Our target is the PTS sugar transporter subunit IIA from Vibrio.

Target sequence: MMGEYQTKQGVLVEIFQGQVRIAMGGLVVTDKVENIHAITINALDGSSSFYLAVDDSNALLFVEDLAELEAVAQVLGIEVEKG

Starting minibinder: QSLRALFRGLSEEIRERVAYRIAERLRRRGLISASQMPAFYANLLRQMAEAGDPEVVERNPEEVAELAAYQLERVFRAVRRRARRRGRGRRRAQ

This is the structural model for those sequences.
């Protein structure tokens, strides 16, 4: 394991040679960084929701707030996208 | 309303009903396959439980599922848009 980051709310991100393991609340996703997406959805009532999604497995993690999502995205070197 | 807020306070029985309806809608829309259903359903149930609240709130499971599925459809479509952009670049090299 070559890189490790944990967000304030407990999302663990581990990076090893382009493979990423993201663990949250007993859920684990593992994939190449290029297959991982950080996504926001803005609802009509003004609220927002936040996700880490993986291309081919349709796995996703519900992220608590934008700060957590941005922290993970920064560590992975990916942009946060609007859905 | 965020998905975690939509799921907060749901009883275990209601969570199962909501998760099933979300997964079924996504499958019918071609966003997840039948082979992906068991893993997706299990993931969704677990995340619903983690959104839990010591105070159980009565919710209409059909309404919760509809709102959640709409948001998740947007998520999966965004993922596919990004994947198509990568594939398009590769095809143009031919």

Every structure and every effect on binding here is a prediction model's best guess, and none has been measured.

## Mutant 1: Q47I and V79Y

Binder Gln47, in helix 3, hydrogen-bonds to the backbone of target Leu60 and Phe62, while Val79, in helix 4, rests against target His37 and Asp55. Replacing both is computed to be unfavorable, and no reliable pose emerges. Isoleucine's side chain cannot make those bonds and tyrosine may be too bulky, but we cannot separate the two.

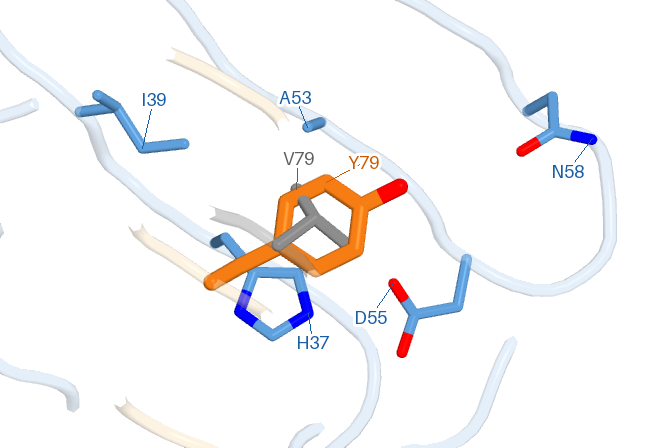
V79Y near target His37 and Asp55, with the old side chain gray, the new one orange and target residues blue. Each close-up shows one of several predicted models, with close polar atoms joined by dashes; the text follows the consensus of the predictions, so the two can differ.

## Mutant 2: Q47N and E50L

Now Gln47 changes together with helix 3 neighbor Glu50, which only grazes target Met24, Gly25 and Gly26. This pair is computed to be favorable and becomes the best design so far. Asn47 keeps both backbone hydrogen bonds with a shorter amide, and Leu50 meets target Met24, plausibly a better partner for leucine than for a charge.

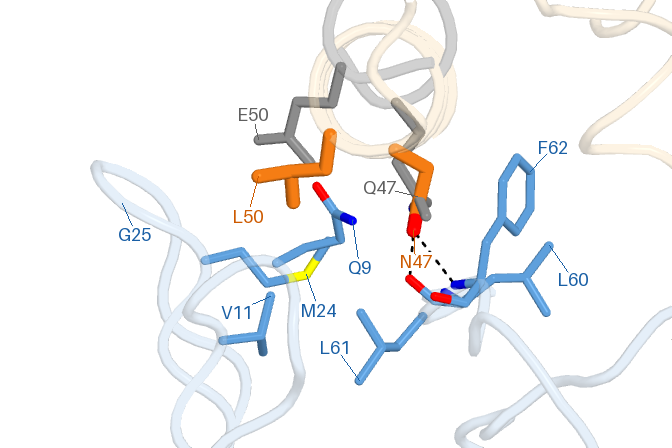
Q47N and E50L with target Met24, Leu60 and Phe62.

## Mutant 3: L50A

What if we trim Leu50, which leans on target Met24? The computed effect is unfavorable, so leucine stays. Ala50 makes no lasting contact, and binder Arg46 also stops packing against Met24, suggesting that this patch rewards a larger nonpolar group.

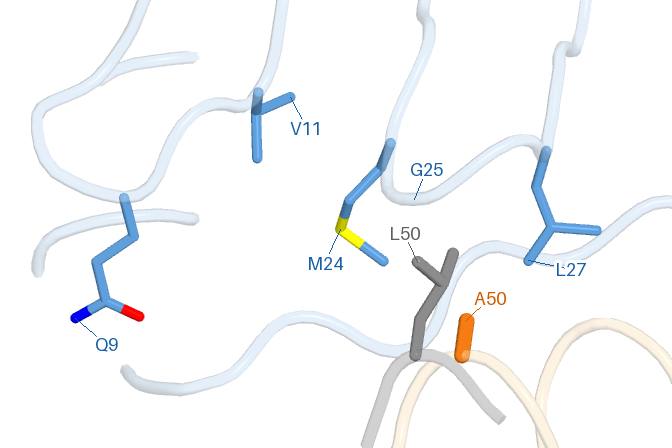
L50A beside target Val11, Met24 and Leu27.

## Mutant 4: R4H and R74F

Binder Arg4, in helix 1, forms a salt bridge with target Glu64. Arg74, in helix 4, touches target Ile41 and hydrogen-bonds to the Asn42 backbone. Swapping both is computed to be unfavorable. The new rings still pack against the target, but both polar links disappear, and either loss could be responsible.

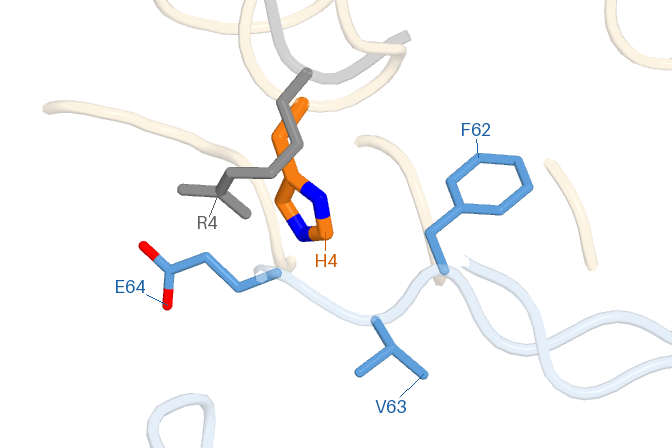
R4H beside target Phe62, Val63 and Glu64.

## Mutant 5: F7Y and N43D

Binder Phe7 lies against target Phe62, and Asn43 touches target Ala59 while bonding to the Leu60 backbone. Together, the substitutions are computed to be strongly unfavorable, leaving no trustworthy pose. Aspartate lacks asparagine's hydrogen-bond donor and adds charge against an acidic target, though tyrosine's hydroxyl could also be at fault.

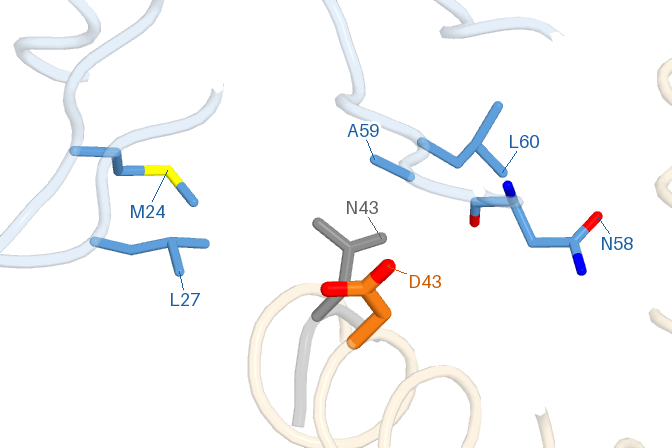
N43D near target Asn58, Ala59 and Leu60.

## Mutant 6: L3I and Q71Y

Binder Leu3 touches target Tyr51 and Phe62, while Gln71 touches target Ile41 and hydrogen-bonds to Ser49. Here the computed change is favorable, and we carry both substitutions forward. Ile3 keeps leucine's partners, and Tyr71 gives up the hydrogen bond but covers target Ile41 and Ala43. That broader nonpolar contact may help, although Ile3 could share the credit.

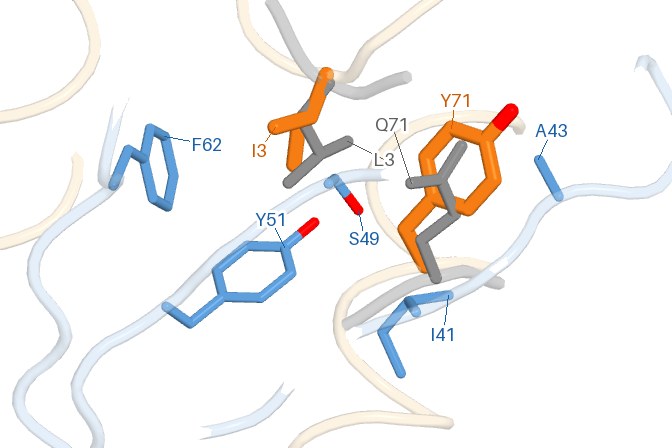
Q71Y and L3I with target Ile41, Ala43, Tyr51 and Phe62.

## Mutant 7: V79H and R82K

We return to Val79, against target His37 and Asp55, and add Arg82, which pairs with target Glu81. The mutant is computed to be highly unfavorable, and its placement is uncertain. Both mutants with a ring at binder position 79 lose a dependable pose, hinting at limited room, but each carries a second substitution.

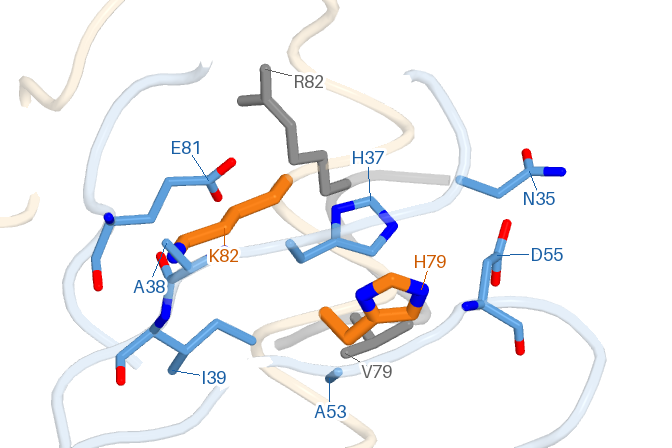
V79H and R82K laid onto the earlier design's pose, near target His37, Asp55 and Glu81.

## Mutant 8: Q1P

The binder's first residue, Gln1, makes a backbone hydrogen bond to target Ser47. Proline here is computed to be favorable, giving a new best design so far. That bond persists, and the backbones of binder Ser2 and Ile3 now bond to target Ser47 and Ser49, respectively. Proline's restricted backbone probably steadies the terminus along this target strand.

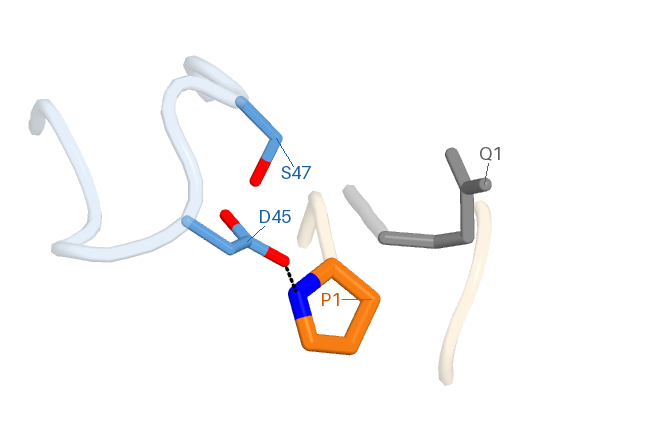
Q1P beside target Asp45 and Ser47.

## Mutant 9: Y71I and R85K

Binder Tyr71 covers target Ile41 and Ala43, and Arg85 forms a salt bridge with target Glu81. Changing both is unfavorable in the computation. Ile71 trades Ala43 for target Tyr51, Lys85 finds no stable partner, and the backbone bonds from binder Ser2 and Ile3 vanish. Shorter reach at either position might explain the result.

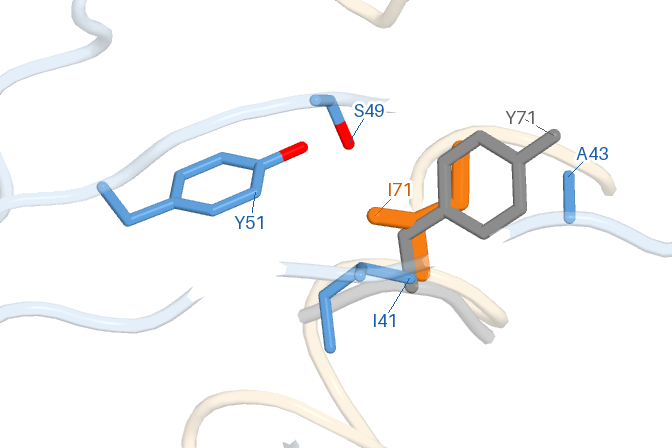
Y71I among target Ile41, Ala43 and Tyr51.

## Mutant 10: R46V and R88K

Binder Arg46 touches target Met24 and Leu27 and bonds to the Met24 backbone, whereas Arg88, in the tail, has no regular partner. The pair is computed to be about neutral, and we keep neither. Val46 retains only the Met24 packing, while Lys88 reaches target Asn35, Asp55 and Asp56. Gains may offset losses, or neither may matter much.

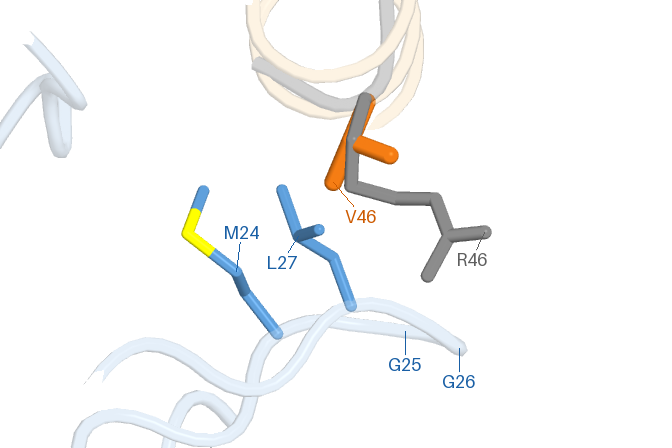
R46V beside target Met24 and Leu27.

## Mutant 11: A78V and R88K

The same tail substitution now accompanies a change at Ala78, which touches target Ile39 and Gly83 from helix 4. Computed binding is essentially unchanged, so the best design so far stands. Val78 adds contact with target Glu81, and Lys88 pairs with target Asp56. These peripheral contacts may be too exposed to contribute much.

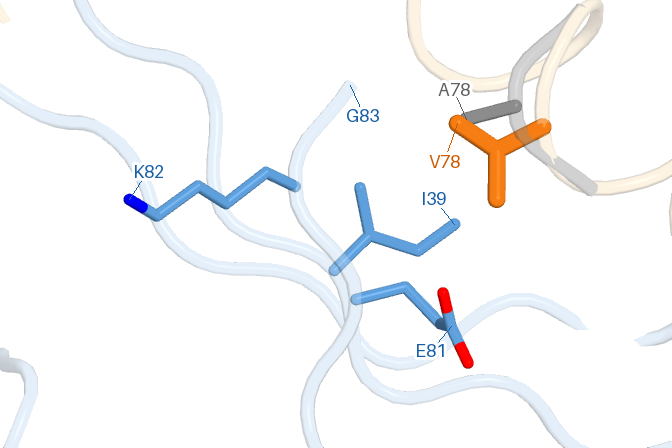
A78V near target Ile39, Glu81 and Gly83.

## Mutant 12: P1M

Back at the terminus, Pro1 bonds through its backbone to target Ser47. Methionine is computed to be unfavorable. It bonds to both target Asp45 and Ser47, yet binder Ser2 and Ile3 lose their backbone bonds, as we might expect from a looser terminus.

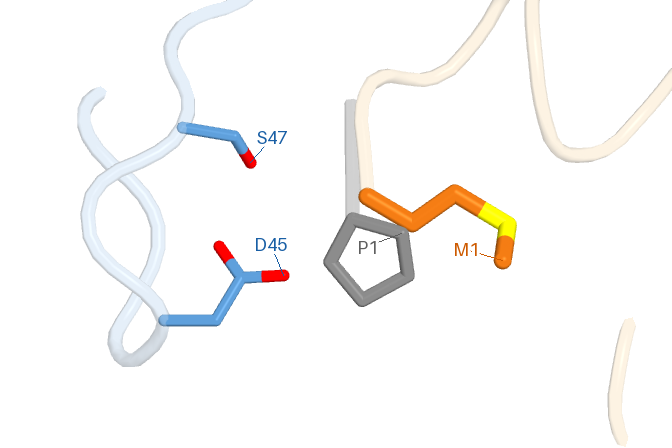
P1M beside target Asp45 and Ser47.

## Mutant 13: S2F and R74I

Binder Ser2 bonds through its backbone to target Ser47, and Arg74 contacts target Ile41 and the Asn42 backbone. For this pair, the computed effect is sharply unfavorable. Phe2 moves onto target Ala43, and the first three binder residues lose their backbone bonds. Ile74 keeps only Ile41. Either a displaced terminus or the missing Asn42 bond could be the cause.

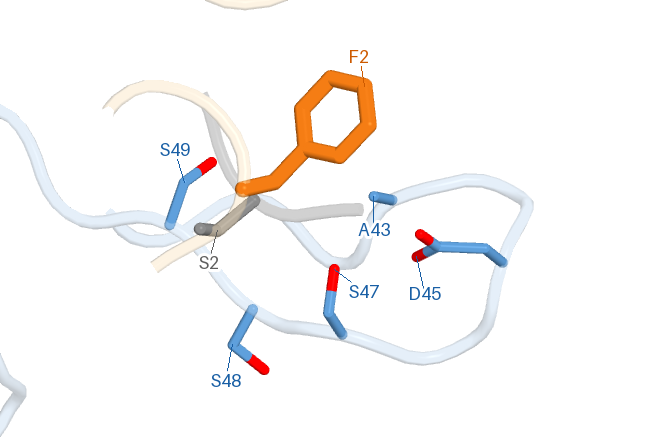
S2F near target Ala43, Ser47 and Ser49.

## Mutant 14: V75A and R85K

Binder Val75 nestles among target Ile39, Ile41 and Tyr51, while Arg85 pairs with target Glu81. Shrinking both is computed to be very unfavorable. Ala75 reaches only Tyr51, and Lys85 loses the salt bridge. An underfilled hydrophobic patch is a likely contributor, though V75A is never tested alone.

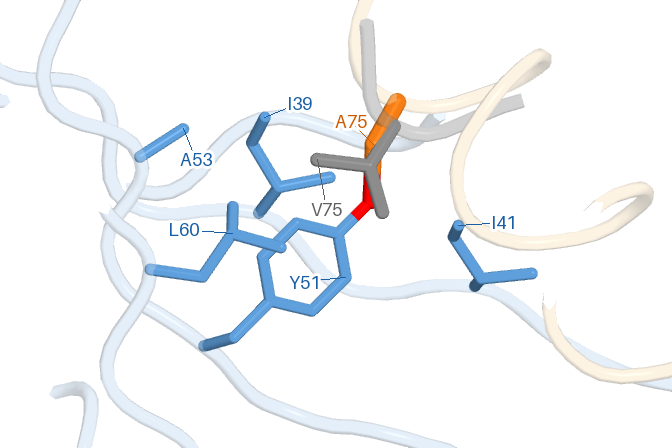
V75A among target Ile39, Ile41 and Tyr51.

## Mutant 15: P1Y and Q94I

Here we alter both ends: Pro1, bonded to target Ser47, and Gln94, which has no persistent contact. The computation rates this unfavorable. Tyr1 adds a backbone bond to target Asp45, but binder Ile3 loses its bond to target Ser49. Ile94 stays unengaged, so losing proline seems the likelier cause.

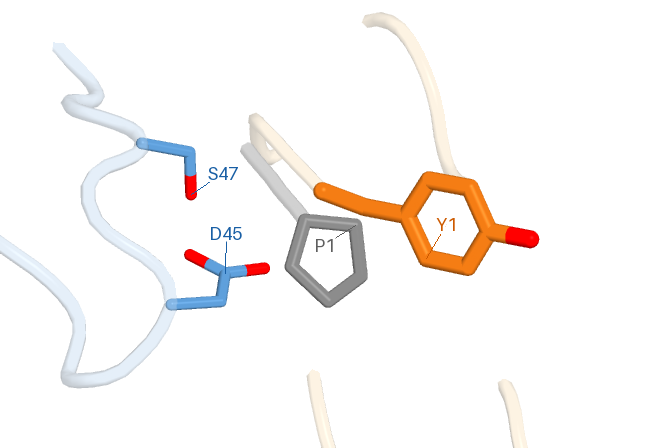
P1Y beside target Asp45 and Ser47.

## Mutant 16: L44W and R91H

Binder Leu44, in helix 3, rests on target Phe62, while Arg91 has no settled partner. This mutant is computed to be markedly unfavorable. Neither new residue holds a target contact, and the N-terminal backbone bonds disappear. Tryptophan may be too large here, although the tail substitution prevents a clean assignment.

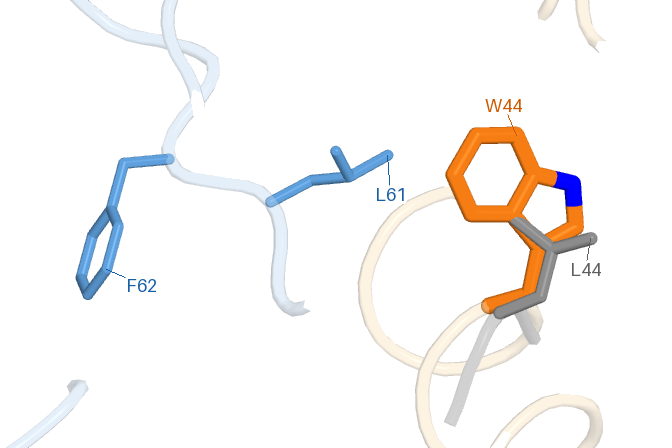
L44W near target Leu61 and Phe62.

## Mutant 17: R46V

Now we change only Arg46, with its packing on target Met24 and Leu27 and its bond to the Met24 backbone. The substitution is computed to be roughly neutral, and arginine stays. Val46 touches both residues without the hydrogen bond, which therefore looks dispensable. By comparison with mutant 10, R88K apparently adds little too.

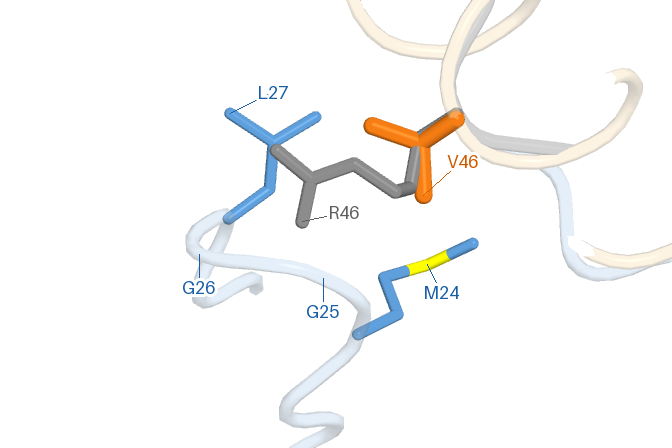
R46V with target Met24, Gly25, Gly26 and Leu27.

## Mutant 18: P1Q and R90P

Pro1, bonded to target Ser47, reverts to glutamine, while the unengaged Arg90 becomes proline. The result is computed to be unfavorable. Gln1 keeps its bond and Pro90 finds no partner, but binder Ser2 and Ile3 lose their backbone bonds, again suggesting that Pro1 organizes the terminus.

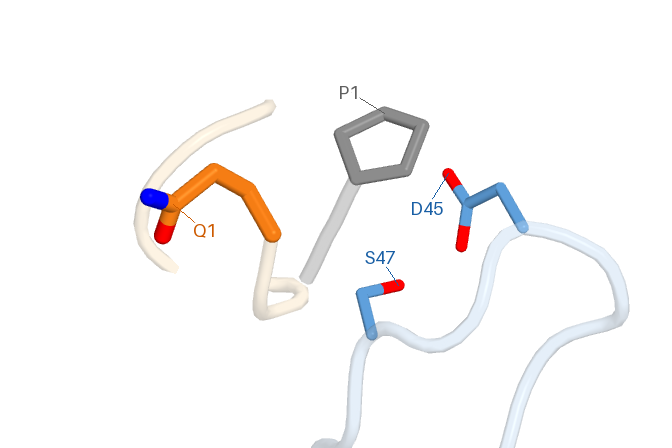
P1Q beside target Asp45 and Ser47.

## What this target wants

The best design overall is mutant 8, carrying Q1P, L3I, Q47N, E50L and Q71Y. It is predicted to bind far better than the start, with a confidently modelled interface.

Final sequence: PSIRALFRGLSEEIRERVAYRIAERLRRRGLISASQMPAFYANLLRNMALAGDPEVVERNPEEVAELAAYYLERVFRAVRRRARRRGRGRRRAQ

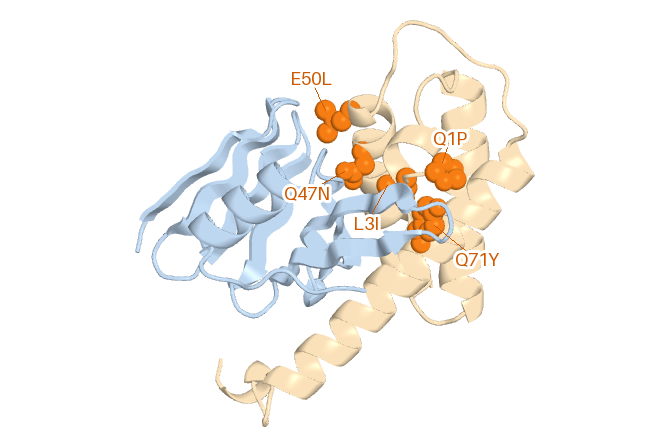
The final complex, with the target pale blue, the binder pale orange and side chains that differ from the start as orange spheres.

The predictions favor nonpolar coverage of the target's strands: binder Ile3, Phe7 and Leu44 around target Phe62, and binder Tyr71, Leu72, Val75 and Phe76 across target Ile39, Ile41, Tyr51 and Leu60. Leucine is preferred to alanine at binder position 50, although its Met24 contact is not consistently seen in the final model.

They also favor hydrogen bonds to the target's backbone, from neutral amides at binder positions 43 and 47 and from Arg74, along with a proline-led terminus beside target Ser47 and Ser49. Binder Arg82 and Arg85 supply positive charge for target Glu81.

With the caution that most of these changes come in pairs, the predictions argue against rings at binder positions 2, 44 and 79, an acid at 43, alanine at 75, and replacing Pro1. Valine is tolerated at 46 and 78, and extra salt bridges from the tail bring no clear predicted gain.